# Shaping a minibinder against GspH

The starting design is a 63-residue, three-helix minibinder that lays its first helix across general secretion pathway protein GspH from Leptolyngbya sp. 'hensonii', with the other two helices adding contacts on either side.

Target: MVSALSAFTPIAFACMPPMPQGQSVVGAMNRAQQAFYLEKNTFASSINELGMRPSGDSAFTYSIQKANKVVYNVGTARNPNQVSYIGAVFEVAATDLDKKAVKGETKTLAILCRGNSPGAIRSLPSYKDGSAVCGVGTQQVYRNR

Starting design: VRKLRFFDHSKAEVIESVADLYNYYLENGDARPLETYLRRLRRNYGEKGYLEILRDVYEDYFA

Structure prediction before any mutation:
Amino acid sequence: MVSALSAFTPIAFACMPPMPQGQSVVGAMNRAQQAFYLEKNTFASSINELGMRPSGDSAFTYSIQKANKVVYNVGTARNPNQVSYIGAVFEVAATDLDKKAVKGETKTLAILCRGNSPGAIRSLPSYKDGSAVCGVGTQQVYRNR
Amino acid sequence: VRKLRFFDHSKAEVIESVADLYNYYLENGDARPLETYLRRLRRNYGEKGYLEILRDVYEDYFA
Repeated sequence: MVSALSAFTPIAFACMPPMPQGQSVVGAMNRAQQAFYLEKNTFASSINELGMRPSGDSAFTYSIQKANKVVYNVGTARNPNQVSYIGAVFEVAATDLDKKAVKGETKTLAILCRGNSPGAIRSLPSYKDGSAVCGVGTQQVYRNR
Repeated sequence: VRKLRFFDHSKAEVIESVADLYNYYLENGDARPLETYLRRLRRNYGEKGYLEILRDVYEDYFA
């Protein structure tokens, strides 16, 4: 059901430059994981559990790798000449991000990484001391800042 | 009694999340992640705050 969206004036959004499909889907997986975490206090293990159905164009294969206090959202390009994408959502102490935060409170921190060269990504983003960092051979990408 | 956690994102991050999920919807025809996010957002900020955030998303992307 998309009733709330029908109240939007979509013409202005339709003029936005599109992100590459792989980048947009992995980015949305990150955001969906953050929302899922707020409701469930854990990460989803599959794209179906996130309630996502990206378009049937199979330029990318999407997968989720769940680990301790982190989830990785992977878009692997089927075309060997295209770059792949990896996102990560870290469960972090709120005080890592803001010293005035409530002690013991957790938050999530997301990062989106693009491969520097075509093919599958072999390195994982990492988290250290309040900062997320893309793995070797990948670089962070930003949407519209 | 079930209590929702306080929404733990800054206003700027909320705006970015809505925009990312809306772009995903436009690219894929799949509104479910956006609807889930918006439902939680409205619950946390109320109807007036929710509509102000939607206006800010529009202005940040198209103004």

Binder L21 and Y24 rest on target A28, acidic side chains meet target R31 and R143, and aromatic ones cover target F8 and F13. Nothing here was made or assayed; all structures and outcomes are computed. Each candidate is compared with the working design, the best so far. Substitutions always refer to the binder.

## D20P and R32Y

D20 forms salt bridges with target R31 and R143, while R32 hydrogen-bonds to the backbone of target G51. What happens with proline and tyrosine? The candidate ranks worse and has no reliable pose. Proline may disrupt the first helix, though its effect is not isolated.

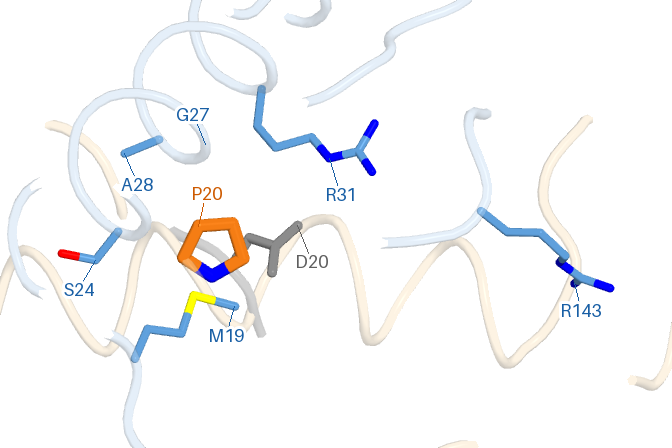
D20P near target R31 and R143, with the old side chain gray, the new one orange and target residues blue. Each close-up shows one of several predicted models, with close polar atoms joined by dashes; only those that persist from model to model count as bonds in the text.

## L21Y and E27Q

How do tyrosine and glutamine fare where L21 packs against target A28 and R31 and E27 grazes target M19? The pair is predicted to weaken binding, and placement becomes uncertain. Tyrosine may be too bulky for leucine's spot.

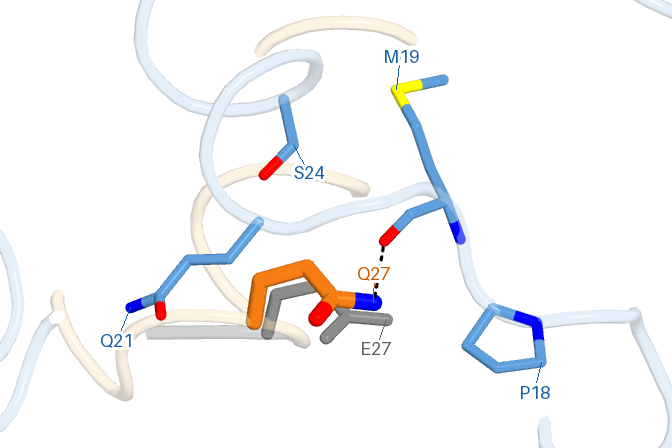
E27Q beside target P18, M19, Q21 and S24.

## D8E and R32E

D8 touches target K107, and R32 sits near the like-charged target R53. Does glutamate suit both positions? The ranking hardly moves. E8 keeps the K107 contacts but approaches the acidic target E105, and E32 makes no salt bridge with R53.

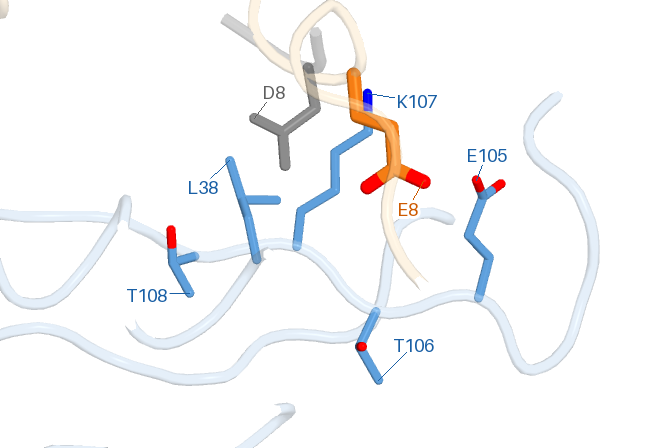
D8E near target E105 and K107.

## L34G and L54Y

L34 and L54 lie against target L5 and F8, respectively. What do glycine and tyrosine do there? The candidate is far inferior by the score, with no dependable pose. Glycine may loosen the helix bundle, or tyrosine may crowd it.

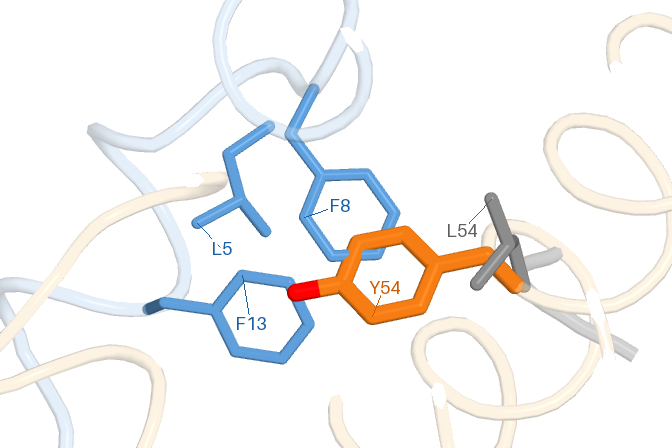
L54Y laid onto the earlier pose, by target L5, F8 and F13.

## E16Y and D20E

E16 and D20 both pair with target R31, and D20 also with R143. How does a tyrosine and a longer acid compare? The change is expected to hurt, and the pose is unresolved. Lost charge or added bulk near the arginines could be responsible.

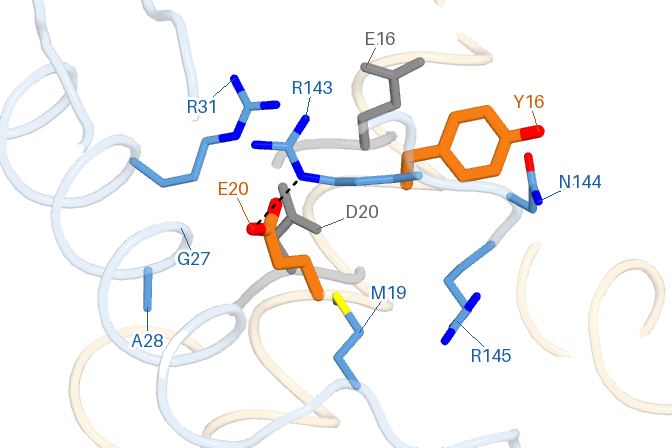
D20E and E16Y near target R31 and R143.

## N44H

N44 has no lasting contact with the target. What does histidine change? The candidate ranks about level. H44 also stays clear of the target, which probably explains the indifference.

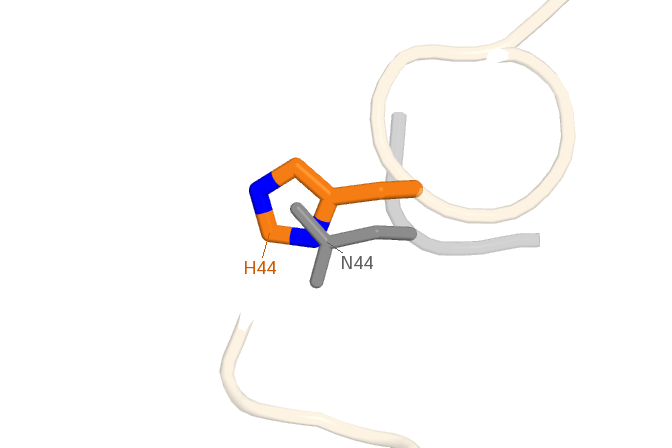
N44H, with no target residue close enough to draw.

## E16Y and N28G

E16 pairs with target R31, while N28 hydrogen-bonds to target Q21 and the S55 backbone. What follows from tyrosine and glycine? Binding is predicted to weaken, with no trustworthy pose. E16Y is now common to two poorer candidates, but glycine also removes a hydrogen-bonding side chain.

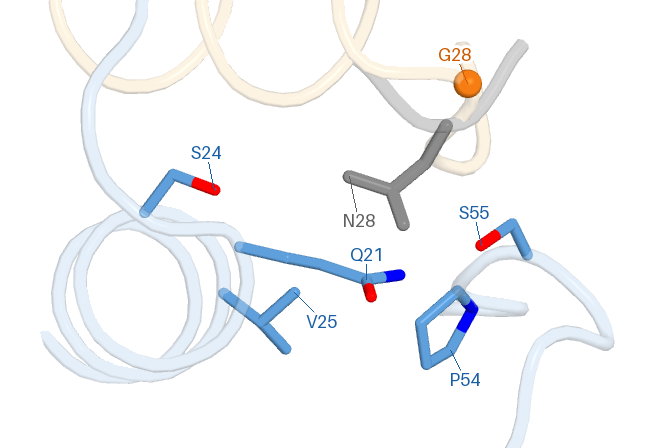
N28G laid onto the earlier pose, near target Q21, P54 and S55.

## N28T and D30N

N28 and D30 hydrogen-bond to the backbone of the target loop from R53 to S55. How do threonine and asparagine serve? They rank worse, leaving the pose in doubt. The loop may need the reach of N28, the charge of D30, or both.

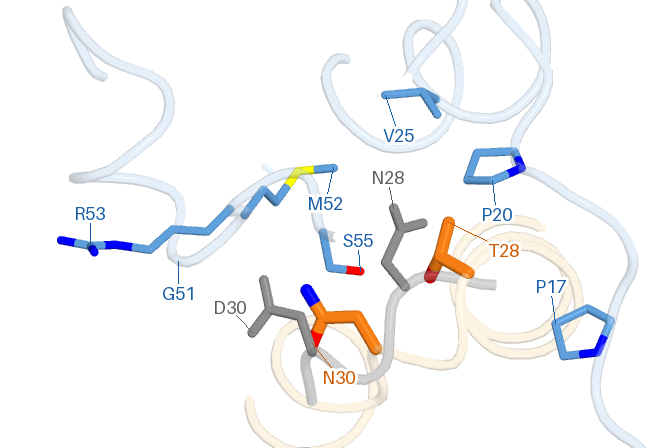
N28T and D30N beside target M52, R53 and S55.

## S17A and E27Q

S17 hydrogen-bonds to target R31, and E27 only brushes target M19. What comes of alanine and glutamine? The pair is predicted to strengthen binding and enters the working design. A17 still packs on R31, and Q27 hydrogen-bonds to the M19 backbone. Alanine favors helices, and glutamine can donate a hydrogen bond where glutamate cannot, so either may contribute. This also points to L21Y as the likelier problem earlier.

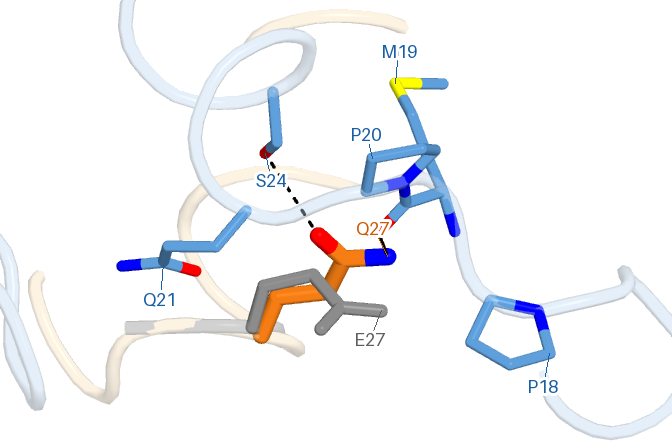
E27Q beside target P18, M19 and S24.

## A19R and R32Q

A19 skims target R143, and R32 lies against target R53. Do arginine and glutamine make a difference? The result is roughly a tie, so neither is kept. R19 and Q32 scarcely reach the target, and removing the like-charge pairing brings no evident gain.

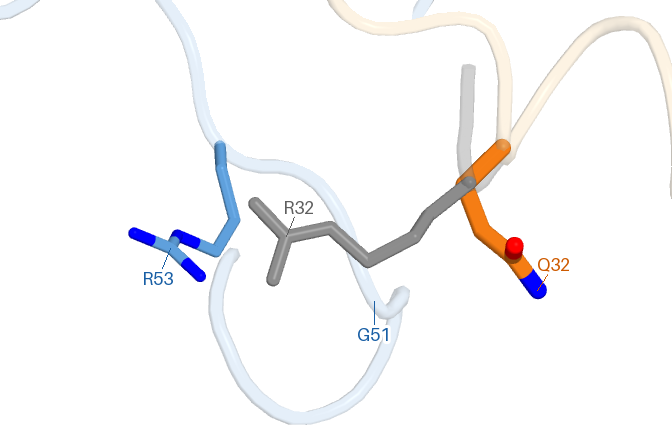
R32Q near target G51 and R53.

## L26I

L26 packs against target F13. How does its isomer compare? Predicted binding is essentially unchanged. I26 meets the same ring, suggesting that either hydrophobic shape fits.

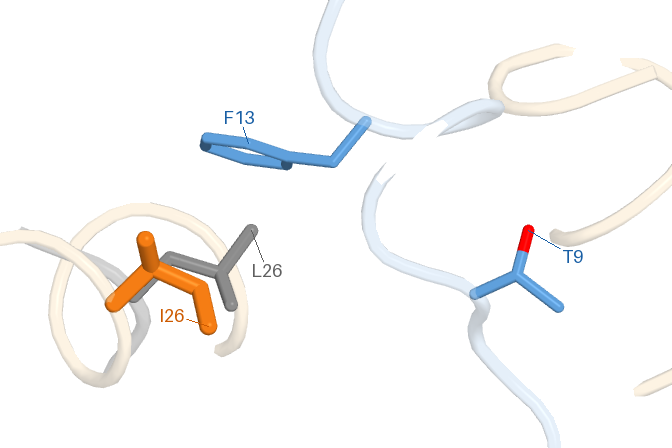
L26I near target T9 and F13.

## R43S and L54I

R43 lightly touches target E39, and L54 rests on target A4. What about serine and isoleucine? The candidate ranks about the same. S43 loses steady contact and I54 grazes target A7 and F8, so the old contacts appear to matter little.

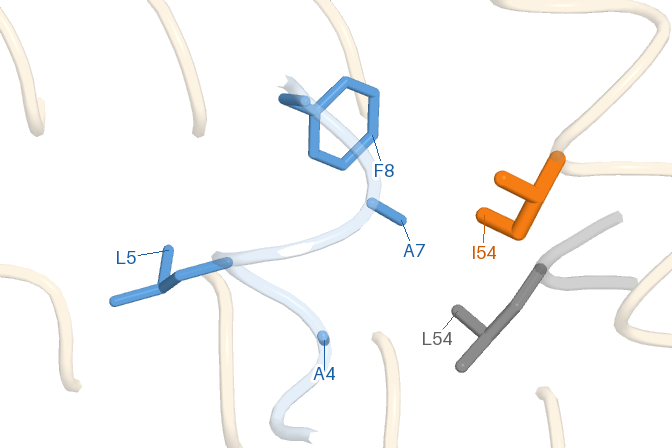
L54I near target A4, L5, A7 and F8.

## N23M and R40V

N23 grazes target M16 and S24, while R40 forms a salt bridge with target E39 and hydrogen-bonds to the A35 backbone. How do two hydrophobic replacements fare? They are superior by the score, and both are carried forward. M23 packs on target F13 and M19, and V40 on target A35, L38 and E39. Added nonpolar contact plausibly outweighs the lost polar bonds, although neither substitution is tried alone.

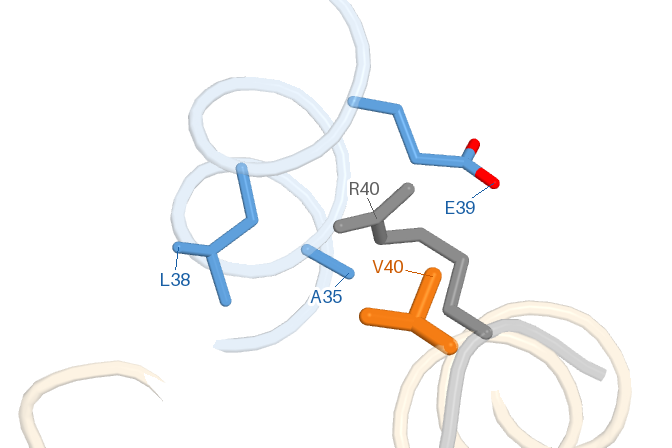
R40V against target A35, L38 and E39.

## D20G and Y58E

D20 bridges target R31 and R143, whereas Y58 just reaches target A7. What do glycine and glutamate bring? The ranking holds about steady, and the working design stays. G20 loses both salt bridges, and E58 remains marginal. The bridges thus seem dispensable here, so their loss is a doubtful explanation for the D20P result.

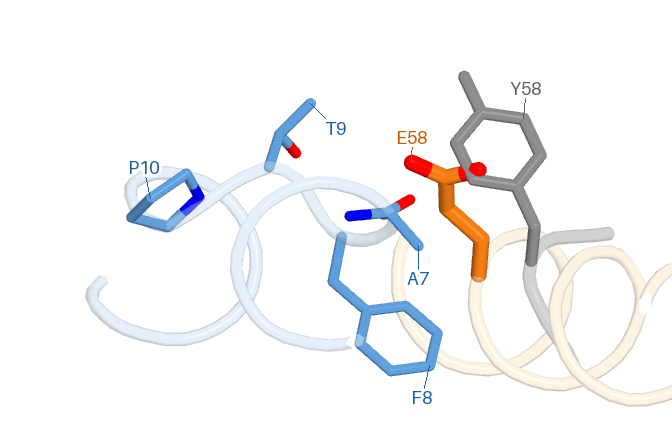
Y58E near target A7, F8 and T9.

## L21N and L38K

L21 packs on target A28 and R31, and binder L38 brushes target A4. What is the effect of two polar replacements? The candidate ranks far worse. N21 nearly loses touch with A28 and R31, and K38 only grazes target L5. Lost hydrophobic packing at position 21 is a likely cause, though lysine may also unsettle the bundle.

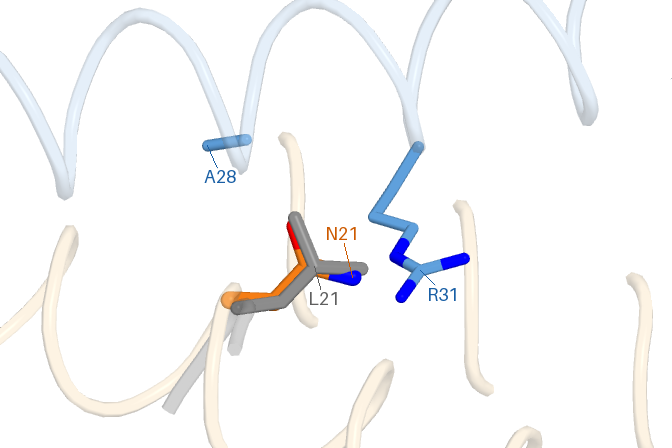
L21N beside target A28 and R31.

## A17E and Y24L

A17 sits against target R31, and Y24 covers target V25, A28, M52 and P54. How do glutamate and leucine perform? They are expected to hurt greatly, and no convincing pose emerges. Leucine may underfill the patch, or glutamate may crowd R31 despite its complementary charge.

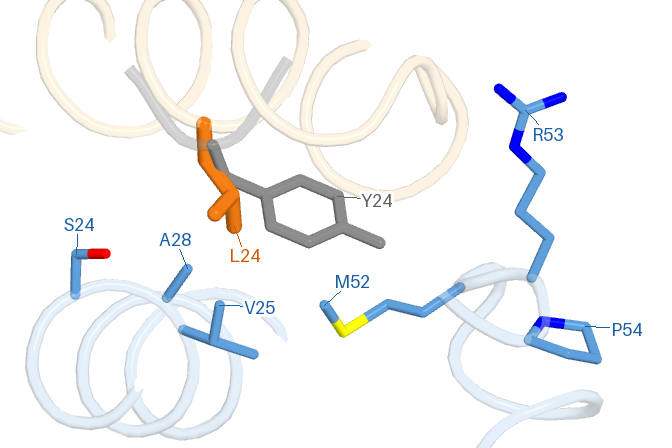
Y24L among target V25, A28, M52 and P54.

## V1M

V1, at the binder's tip, makes no steady target contact. What does methionine do? It leaves the ranking much as it was, probably because it too stays off the target.

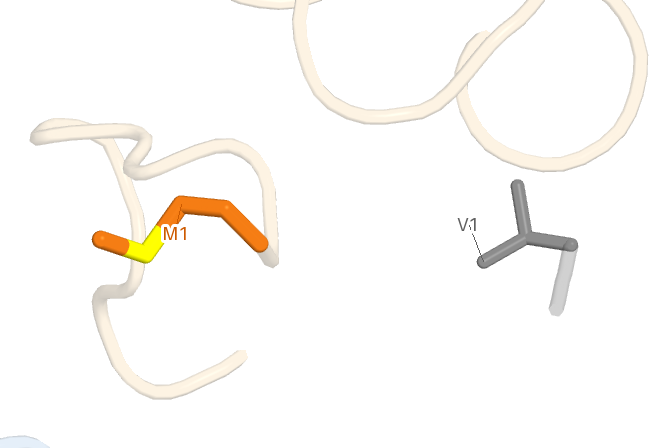
V1M with the old binder laid onto the new pose and no target residue close enough to draw.

## S10D

S10 has no persistent partner on the target. What does aspartate change? It is predicted to strengthen binding and joins the working design. D10 packs against target K107 and forms a salt bridge with it, while binder H9 gains contact with target L97. The new charge pair is the likely reason, and here the substitution acts alone.

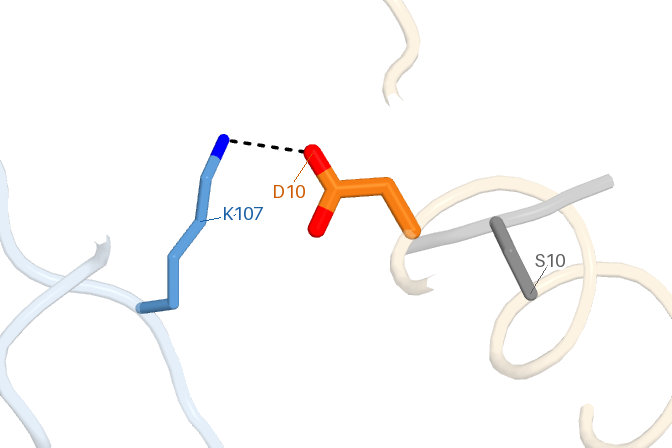
S10D beside target K107.

## The resulting design

The best design carries S10D, S17A, N23M, E27Q and R40V. It ranks far better than the start, and its interface is predicted with confidence.

Final design: VRKLRFFDHDKAEVIEAVADLYMYYLQNGDARPLETYLRVLRRNYGEKGYLEILRDVYEDYFA

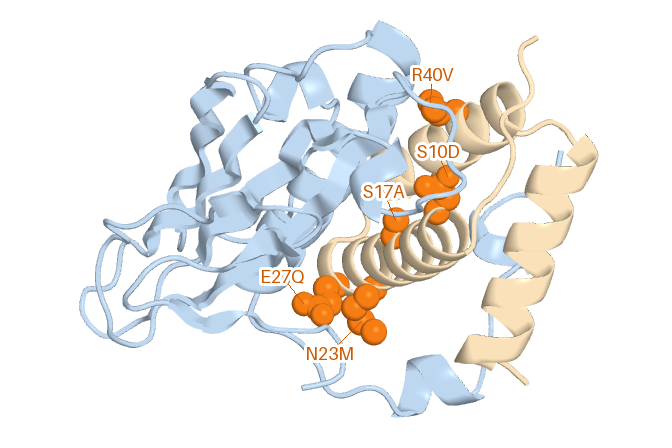
The final complex, with the target pale blue, the binder pale orange and the changed side chains as orange spheres.

## What this target wants

The predictions favor a first helix with a hydrophobic center: leucine at binder position 21 and tyrosine at 24 over target A28 and its neighbors, methionine at 23 against target F13, and a small alanine at 17 by target R31. On the second helix, valine at 40 suits target A35 and L38.

Around that center they favor well-placed polar groups: aspartate at 10 for target K107, glutamate at 16 near the target arginines, glutamine at 27 for the target M19 backbone, and N28 and D30 along the target's R53 loop. Only S10D is an isolated gain; the other preferences are inferred from paired substitutions. Binder positions 1, 8, 19, 26, 43, 44 and 58 tolerate the changes tried, and 32 accepts glutamate or glutamine.

The predictions argue against proline within the first helix, tyrosine at 16, bulky or polar replacements for L21, a smaller side chain at 24, and the pairing of glycine at 34 with tyrosine at 54.